# Reading a minibinder interface, mutant by mutant

The target is bacterial phosphoribosylglycinamide formyltransferase.

Target sequence: MSHAPRTPPIGPDDPPLRLAACISGAGSTLANLLDRIETGALRAQVVAVVASRPGIGGLEVARRAGIKAVVVRQTANDSVAAYSQQVFAPLRAAGADLVVLAGFLKLLAIPPDYHNKVINVHPSLIPAFCGRGYHGLAVHRAALERGVKLTGCTVHYANDDYDAGPIILQRAVAVLDDDTPETLAARVIQAERIALPQAITLHAQGRLLVEGRRVRVLGNPQSEDHPPP

Starting minibinder: MTLDEFIEQNKRDVFEAIKSLPDTERRKAKIFYGEQSADILKSAKTKEEIVEGLRDVFLDIKNMFGLDVELNEEELQEALRS

Modelled complex:
Amino acid sequence: MSHAPRTPPIGPDDPPLRLAACISGAGSTLANLLDRIETGALRAQVVAVVASRPGIGGLEVARRAGIKAVVVRQTANDSVAAYSQQVFAPLRAAGADLVVLAGFLKLLAIPPDYHNKVINVHPSLIPAFCGRGYHGLAVHRAALERGVKLTGCTVHYANDDYDAGPIILQRAVAVLDDDTPETLAARVIQAERIALPQAITLHAQGRLLVEGRRVRVLGNPQSEDHPPP
Amino acid sequence: MTLDEFIEQNKRDVFEAIKSLPDTERRKAKIFYGEQSADILKSAKTKEEIVEGLRDVFLDIKNMFGLDVELNEEELQEALRS
Repeated sequence: MSHAPRTPPIGPDDPPLRLAACISGAGSTLANLLDRIETGALRAQVVAVVASRPGIGGLEVARRAGIKAVVVRQTANDSVAAYSQQVFAPLRAAGADLVVLAGFLKLLAIPPDYHNKVINVHPSLIPAFCGRGYHGLAVHRAALERGVKLTGCTVHYANDDYDAGPIILQRAVAVLDDDTPETLAARVIQAERIALPQAITLHAQGRLLVEGRRVRVLGNPQSEDHPPP
Repeated sequence: MTLDEFIEQNKRDVFEAIKSLPDTERRKAKIFYGEQSADILKSAKTKEEIVEGLRDVFLDIKNMFGLDVELNEEELQEALRS
């Protein structure tokens, strides 16, 4: 029996938030998410994984964790809408409340029942170094080539366009003079390990109010650097 | 065609297809191909997973960078049968 995605808040007496992950690669974001769940830093359960292609490392991550993974390939003739229906079908069947795009490369048309229930993490401070062609080391190479001193990660709700949805939170990372794309990527990944569980928790608590492209965090005290008036 | 022949041909086809891109875009495509193909070759458990995965990487590059190339479905099916 499948369950409709639950609308937050999901309280401590309710079953843990049911997460699904969509992957297109090595699955480092999925692995980090599973680690945060195992350590107790995130109260959730990963109930399904959709992979966009066979033979990717993220499938092994799912297998080792005992999570059902389904490969949903987009053929050259699949429209975004048709492909998205194929992706969301197994996620609904698993009862996913929230879908995490964990290195997922395919464009999705978000169905109405998952409106503001799909989250992506991107390894830059959007709007910098995001959009078409910015994946993996290419993001960090671009940041180093441009000479930025500050980069980071962005967690946002997904919409029908690459990296364009409302931003939930960002976490800044310093760029060091001797960084390579690989060393910068490793530092940004550590920021993602903090930012993604924080965003998921805020979602589950019903503390994210989406207003157009902006997300207000309800009941969240501001940092002491710039307290509200 | 053999698995090894498919792997080499797929790589040649990808690198030929991206030659027309500006230098910055071509570098992004090369990095993407390198990362994704390495993951597939390291992690795949069957010949079918390698063949299908590498073809999907090519499709991703075609779509991401707007390449006007035709992917040969008969080569894919031939590699899967061998």

All structures and binding outcomes here are computed, and only experiments could confirm them.

## 1. Glu35→Asn + Gln36→Glu + Ile40→Leu + Leu59→Ile

Q: The binder's Glu35 hydrogen-bonds to the backbone of target Leu137, and its Gln36 to target Arg53. Its Ile40 and Leu59 rest against target Gly55 and Thr75/Ala76. What happens when all four change?

A: Computed binding goes down. Glu36 forms a salt bridge with target Arg53 and Ile59 keeps its neighbors, but Asn35 makes no lasting contact, perhaps being too short to reach the backbone.

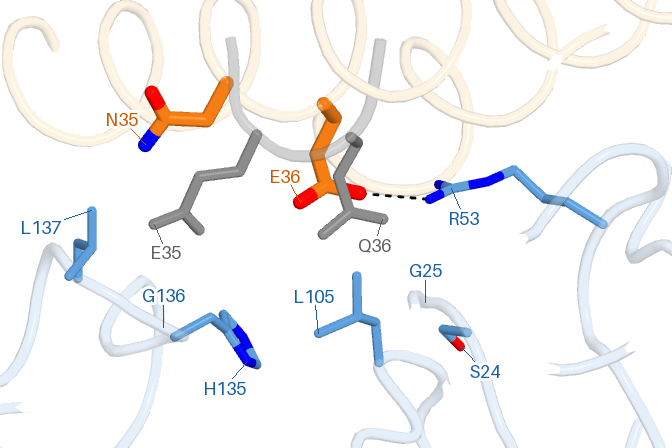
Gln36→Glu and Glu35→Asn, old side chains gray and new ones orange, with target Arg53 and Leu137 in blue. Here and below, any dashes link polar atoms that lie close in one sampled model; a bond that most other predictions lack is treated as absent in the text.

## 2. Gln36→Asp + Ala44→His + Lys45→Glu + Glu49→Tyr

Q: Gln36 bonds to target Arg53, Ala44 grazes target Gly55, Lys45 pairs with target Glu60, and Glu49 lies against target Pro54/Gly55. How do their replacements fare?

A: The mutant badly underperforms in silico, with no reliable placement on the target. Repulsion between Glu45 and target Glu60 is one possible cause.

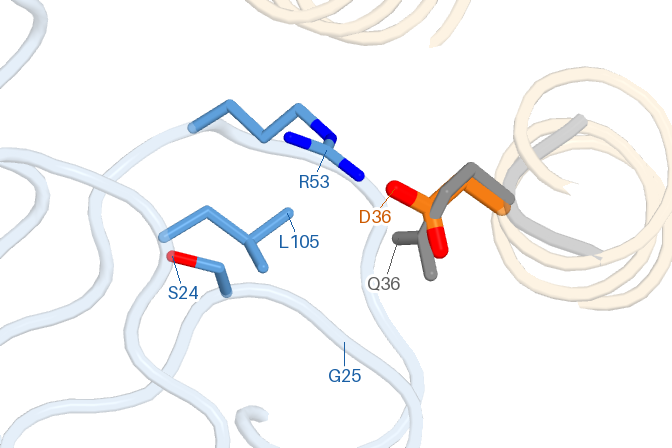
Gln36→Asp, overlaid on the parent's pose, near target Arg53 and Leu105.

## 3. Asp39→Gln + Ser43→Tyr + Asp56→Glu

Q: Asp39 hydrogen-bonds to the backbone of target Gly57, Ser43 skims that region, and Asp56 touches target Arg53 and Arg73. What do longer side chains do?

A: They are predicted to destabilize the complex. Tyr43 covers target Gly55 through Gly57, but Gln39 loses the backbone bond and Glu56 leaves target Arg53. The added packing may not repay those losses.

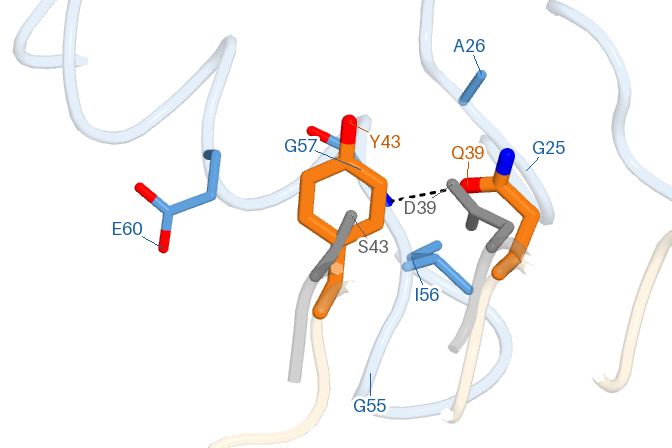
Asp39→Gln and Ser43→Tyr beside target Ala26, Ile56 and Gly57.

## 4. Asn63→Gln

Q: The binder's Asn63 has no persistent target partner. Does one extra carbon matter?

A: Computed binding is essentially unchanged, so the parent stays. Gln63 and Lys28 gain hydrogen bonds with target Arg132, which may merely replace bonds to water.

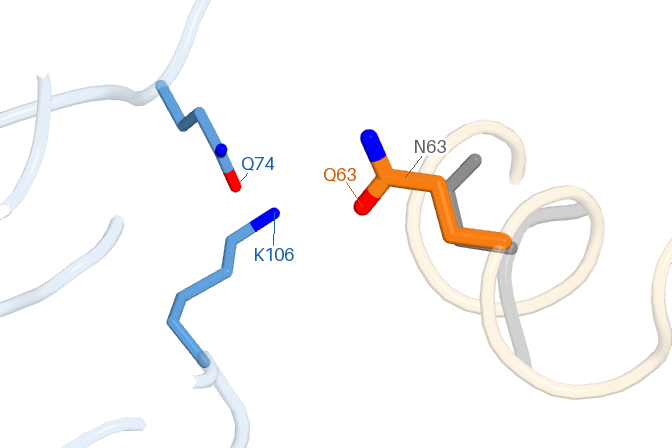
Asn63→Gln near target Gln74 and Lys106.

## 5. Thr24→Ile + Arg27→Glu + Gly34→Ala

Q: Of these binder residues, only Arg27 has a steady partner, target Glu145. What follows when its charge reverses and the other two become more hydrophobic?

A: The mutant scores about level with the parent and is not kept. The salt bridge disappears with nothing replacing it, suggesting it contributes little.

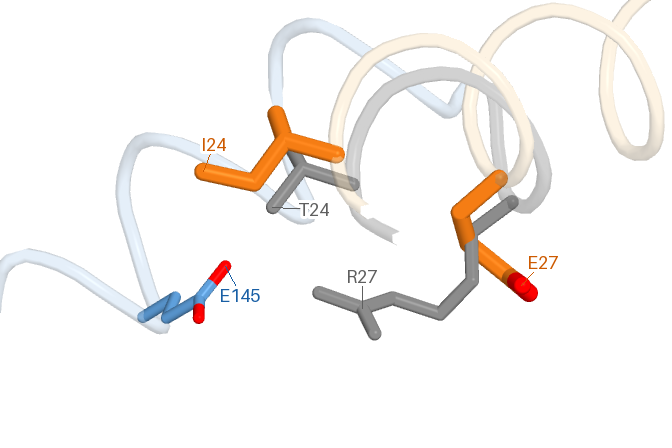
Arg27→Glu and Thr24→Ile with target Glu145.

## 6. Phe32→Trp + Glu49→Asp + Glu52→Gln + Leu59→Tyr

Q: Phe32 meets target Leu105, both glutamates touch target Pro54, and Leu59 meets target Thr75/Ala76. How do bigger aromatics and altered acids fit?

A: The combination is computed to be strongly unfavorable, and no dependable complex emerges. Crowding by the rings is plausible but unproven.

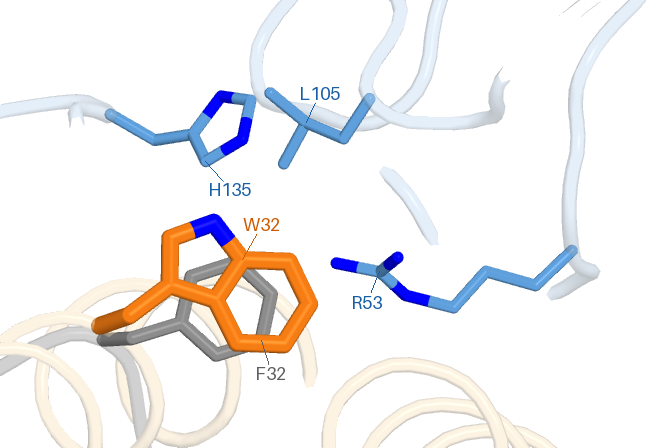
Phe32→Trp among target Arg53, Leu105 and His135.

## 7. Ile31→Val + Glu49→Asn + Asp56→Asn + Leu59→Asn

Q: On the target, these four touch Leu137/Arg141, Pro54/Gly55, Arg53/Arg73 and Thr75/Ala76, respectively. What comes of a valine and three amides?

A: Computed binding drops steeply, leaving the binder's position uncertain. Removing both negative charge near the target's arginines and hydrophobic surface may be responsible.

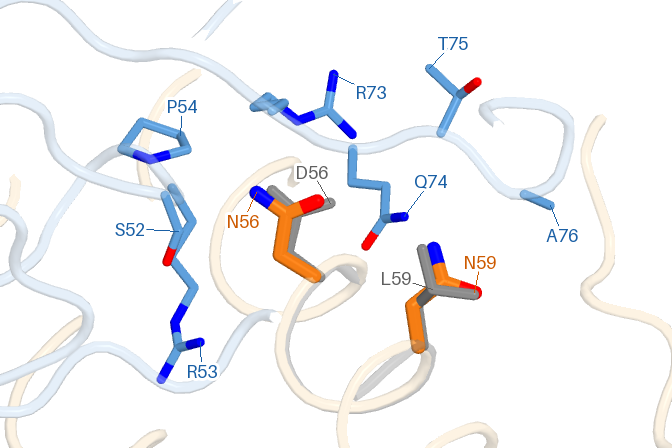
Asp56→Asn and Leu59→Asn, overlaid on the parent's pose, near target Arg53, Arg73 and Ala76.

## 8. Lys28→Tyr + Ile40→Asn + Glu49→Gln + Leu59→Asn

Q: Lys28 lies along target Tyr134/Ala138, Ile40 and Glu49 touch target Gly55, and Leu59 meets target Thr75/Ala76. Can neutral polar residues take over?

A: This mutant scores far below the parent. Its modelled arrangement is too doubtful for contacts to explain why.

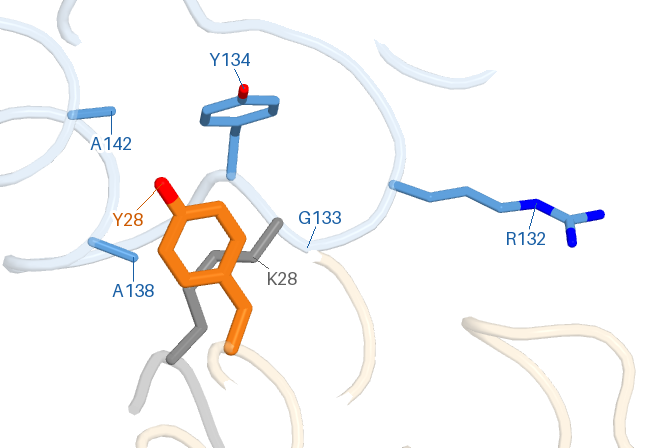
Lys28→Tyr beside target Arg132, Tyr134 and Ala138.

## 9. Asp39→Asn + Glu52→Leu + Leu59→Phe + Asn72→Asp

Q: Asp39 bonds to target Gly57, Glu52 touches target Pro54/Arg73, Leu59 meets target Thr75/Ala76, and loop residue Asn72 has no steady partner. Which way does this set go?

A: It is predicted to destabilize the complex severely, and no clear binding mode remains. Losing two interface acids could matter, though neither edit is isolated.

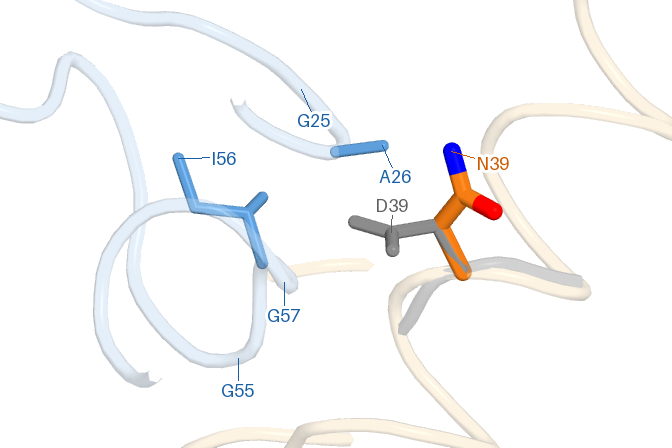
Asp39→Asn, overlaid on the parent's pose, near target Ala26 and Gly57.

## 10. Asp39→Ser + Ile40→Gln + Asp60→Gln + Met64→Glu

Q: Asp39 and Ile40 line target Gly55 through Gly57, Asp60 pairs with target Arg53 and Lys106, and Met64 touches target His135. What does redistributing the charges do?

A: Computed binding falls sharply, without a trustworthy pose. Neutral Gln60 cannot keep the two salt bridges, a likely part of the cost.

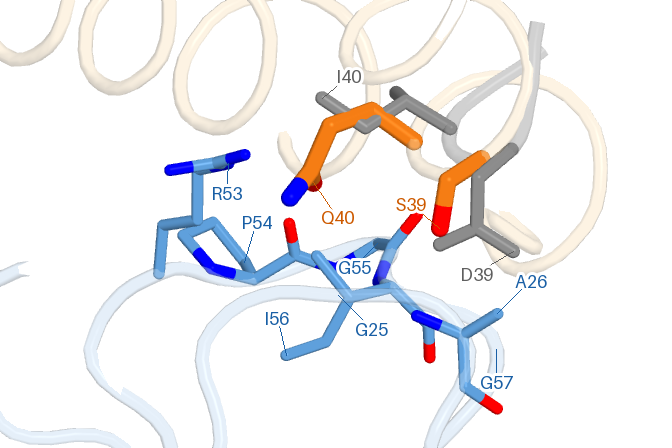
Asp39→Ser and Ile40→Gln, overlaid on the parent's pose, near target Gly55 and Gly57.

## 11. Glu52→Trp + Asp56→Trp + Phe65→Ser

Q: Both acids contact target Arg73, while Phe65 covers target Gly133. How do two tryptophans and a serine compare?

A: They heavily underperform in silico, and the docking is unresolved. Bulky neutral rings may suit this positively charged patch poorly.

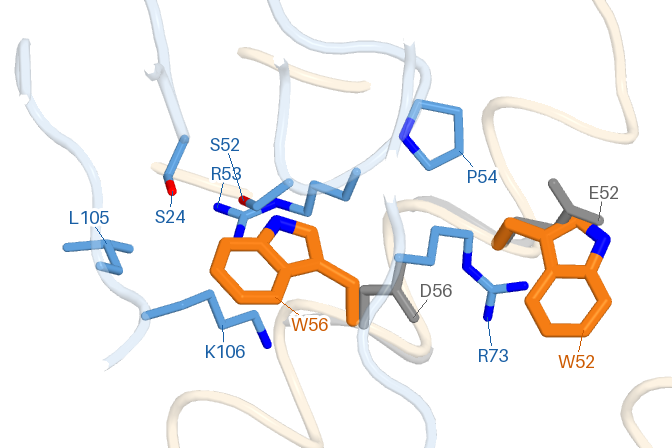
Asp56→Trp and Glu52→Trp, overlaid on the parent's pose, near target Arg53 and Arg73.

## 12. Glu35→Gln

Q: Glu35 touches target Gly136 and bonds to the backbone of target Leu137. What if it loses its charge but keeps its length?

A: The edit is computed to be favorable, giving a new parent. Gln35 keeps the backbone bond, and binder Asp56 switches its salt bridge from target Arg73 to Arg53. A neutral amide may be cheaper to withdraw from water.

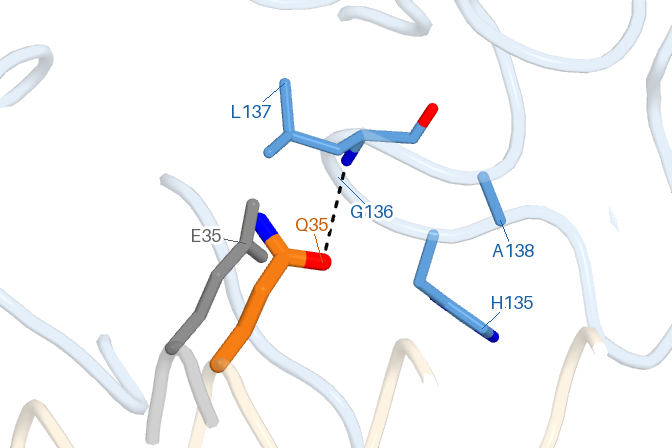
Glu35→Gln beside target Gly136 and Leu137.

## 13. Gln36→Tyr + Lys45→Arg + Leu59→His + Asp60→Ile

Q: Gln36 and Asp60 both engage target Arg53, Lys45 brushes target Glu60, and Leu59 meets target Thr75/Ala76. How do larger residues fare?

A: The mutant scores far below the parent and cannot be placed convincingly. Ile60 offers no charge for target Arg53 and Lys106, which probably contributes.

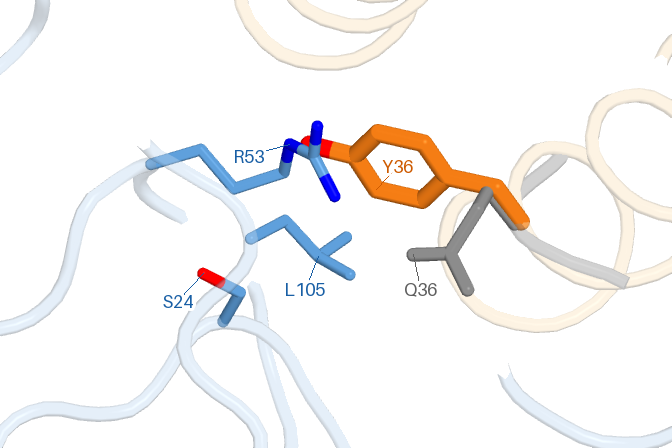
Gln36→Tyr, overlaid on the parent's pose, near target Ser24, Arg53 and Leu105.

## 14. Gln35→Glu + Gln36→His + Arg55→Tyr

Q: Gln35 bonds to target Leu137, Gln36 contacts target Arg53 and Leu105, and Arg55 lacks a steady partner. What comes of restoring glutamate and adding two rings?

A: Computed binding goes up greatly, and all three edits carry forward. Glu35 retains the backbone bond, His36 leans on target Leu105, and Tyr55 grazes target Arg73/Ala76. Histidine may fit better, or removing Arg55 may ease repulsion from target Arg73; this mutant cannot separate the two.

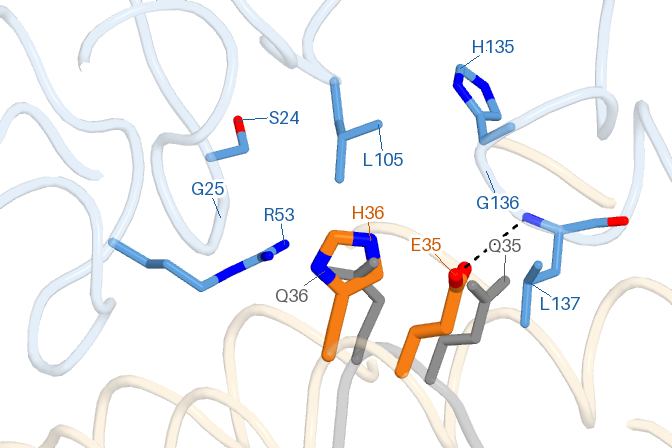
Gln36→His and Gln35→Glu with target Arg53, Leu105 and Leu137.

## 15. Phe32→Leu + Ala38→Gly + Gly53→Ser + Leu76→Lys

Q: Phe32 meets target Leu105, Ala38 has no steady partner, Gly53 skims target Arg53/Pro54, and Leu76 brushes target Arg73. What is the net effect?

A: The edits are predicted to stabilize the complex, and this mutant becomes the parent. Ser53 nestles against target Arg53 and bonds to the backbone of target Pro54, Leu32 adds target His135, and His36 gains a bond to the backbone of target Ser24. A closer fit seems likely, though no single edit can be credited.

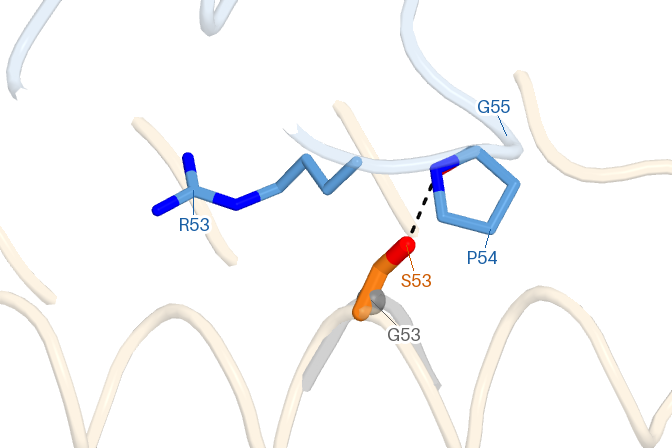
Gly53→Ser beside target Arg53, Pro54 and Gly55.

## 16. Glu35→Tyr + Asp39→Val + Glu49→Asp + Lys76→Ser

Q: Glu35 and Asp39 bond to the target backbone at Leu137 and Gly57, Glu49 touches target Pro54/Gly55, and Lys76 has no steady partner. How does this exchange turn out?

A: The mutant underperforms in silico. Val39 contacts target Gly25, Ala26 and Ile56, while Tyr35 only grazes target Ala26. Both backbone bonds vanish, probably outweighing the new packing.

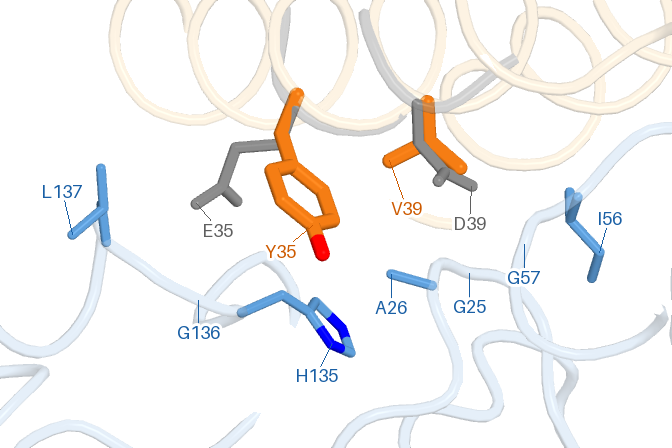
Asp39→Val and Glu35→Tyr with target Ala26, Gly57 and Leu137.

## 17. Arg27→Glu + Lys28→Leu + Asp39→Glu + Ile40→Val

Q: Arg27 pairs with target Glu145, Lys28 and Asp39 bond to the target backbone at Arg132 and Gly57, and Ile40 skims target Gly55. What do these replacements bring?

A: They are computed to be unfavorable. Glu39 keeps its bond, but Leu28 loses its own, and binder Ala44 loses a backbone bond with target Gly55. These losses may matter more than the broken Arg27 salt bridge, which mutant 5 does without.

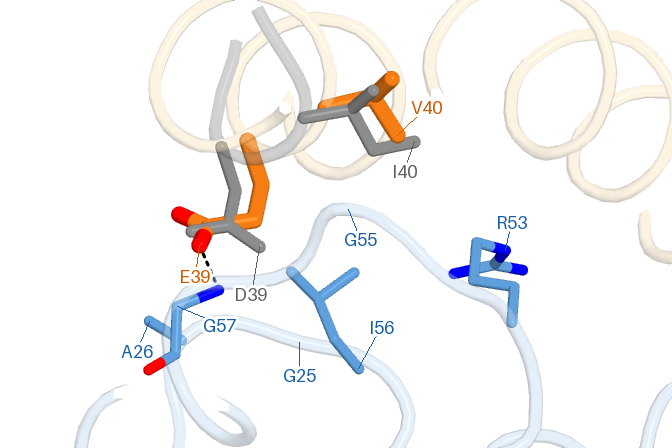
Asp39→Glu and Ile40→Val near target Ala26, Gly55 and Gly57.

## 18. Ile40→Gly + Lys45→Arg + Asp60→Phe + Asn63→Thr

Q: Asp60 pairs with target Arg53/Lys106 and Lys45 with target Glu60, while Ile40 and Asn63 brush target Gly55 and Gln74. How does this mutant compare?

A: It scores far below the parent. Phe60 touches target Leu105 but forfeits both salt bridges, probably a major cost. Arg45 keeps its pairing yet approaches the like charge of target Arg63.

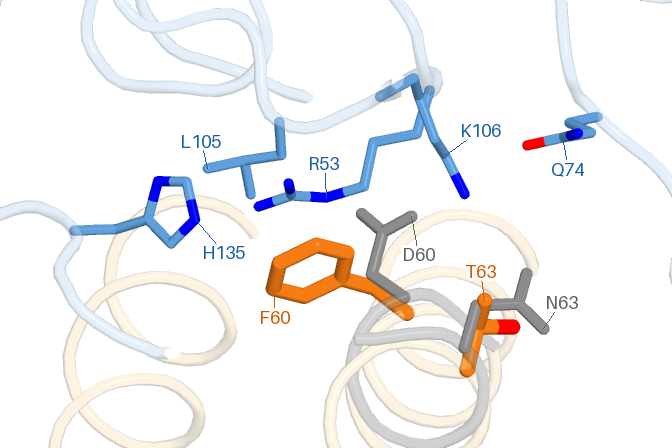
Asp60→Phe and Asn63→Thr with target Arg53, Gln74, Leu105 and Lys106.

## The resulting design

The best design is mutant 15, which far outperforms the start in silico. It carries Phe32→Leu + Gln36→His + Ala38→Gly + Gly53→Ser + Arg55→Tyr + Leu76→Lys.

Final sequence: MTLDEFIEQNKRDVFEAIKSLPDTERRKAKILYGEHSGDILKSAKTKEEIVESLYDVFLDIKNMFGLDVELNEEEKQEALRS

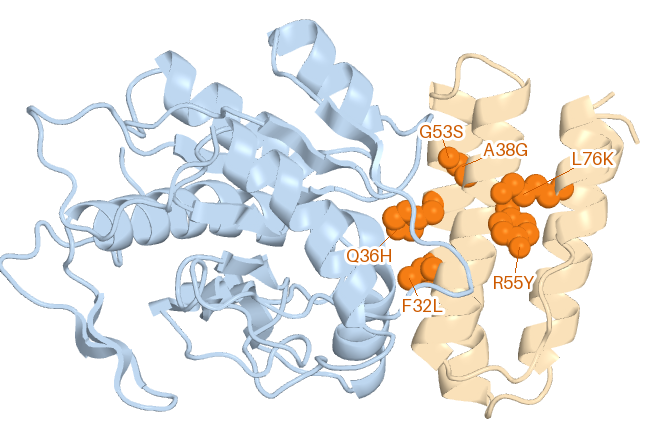
The final complex, target pale blue and binder pale orange, with side chains that differ from the start as orange spheres.

## What this target wants

On the binder's third helix, the predictions favor acids at 52, 56 and 60, facing target Arg73, Arg53 and Lys106. On the second helix, they favor side chains that reach the target backbone: glutamate or glutamine at 35, aspartate at 39 and probably lysine at 28. Leu32 and His36 against target Leu105, a small polar Ser53 and a neutral Tyr55 belong to favorable combinations, though their separate contributions are unknown.

The predictions argue against trading backbone hydrogen bonds for hydrophobic contact, or neutralizing the third helix's interface acids, although those warnings rest on mutants with several edits. Binder positions 27 and 63 appear more forgiving.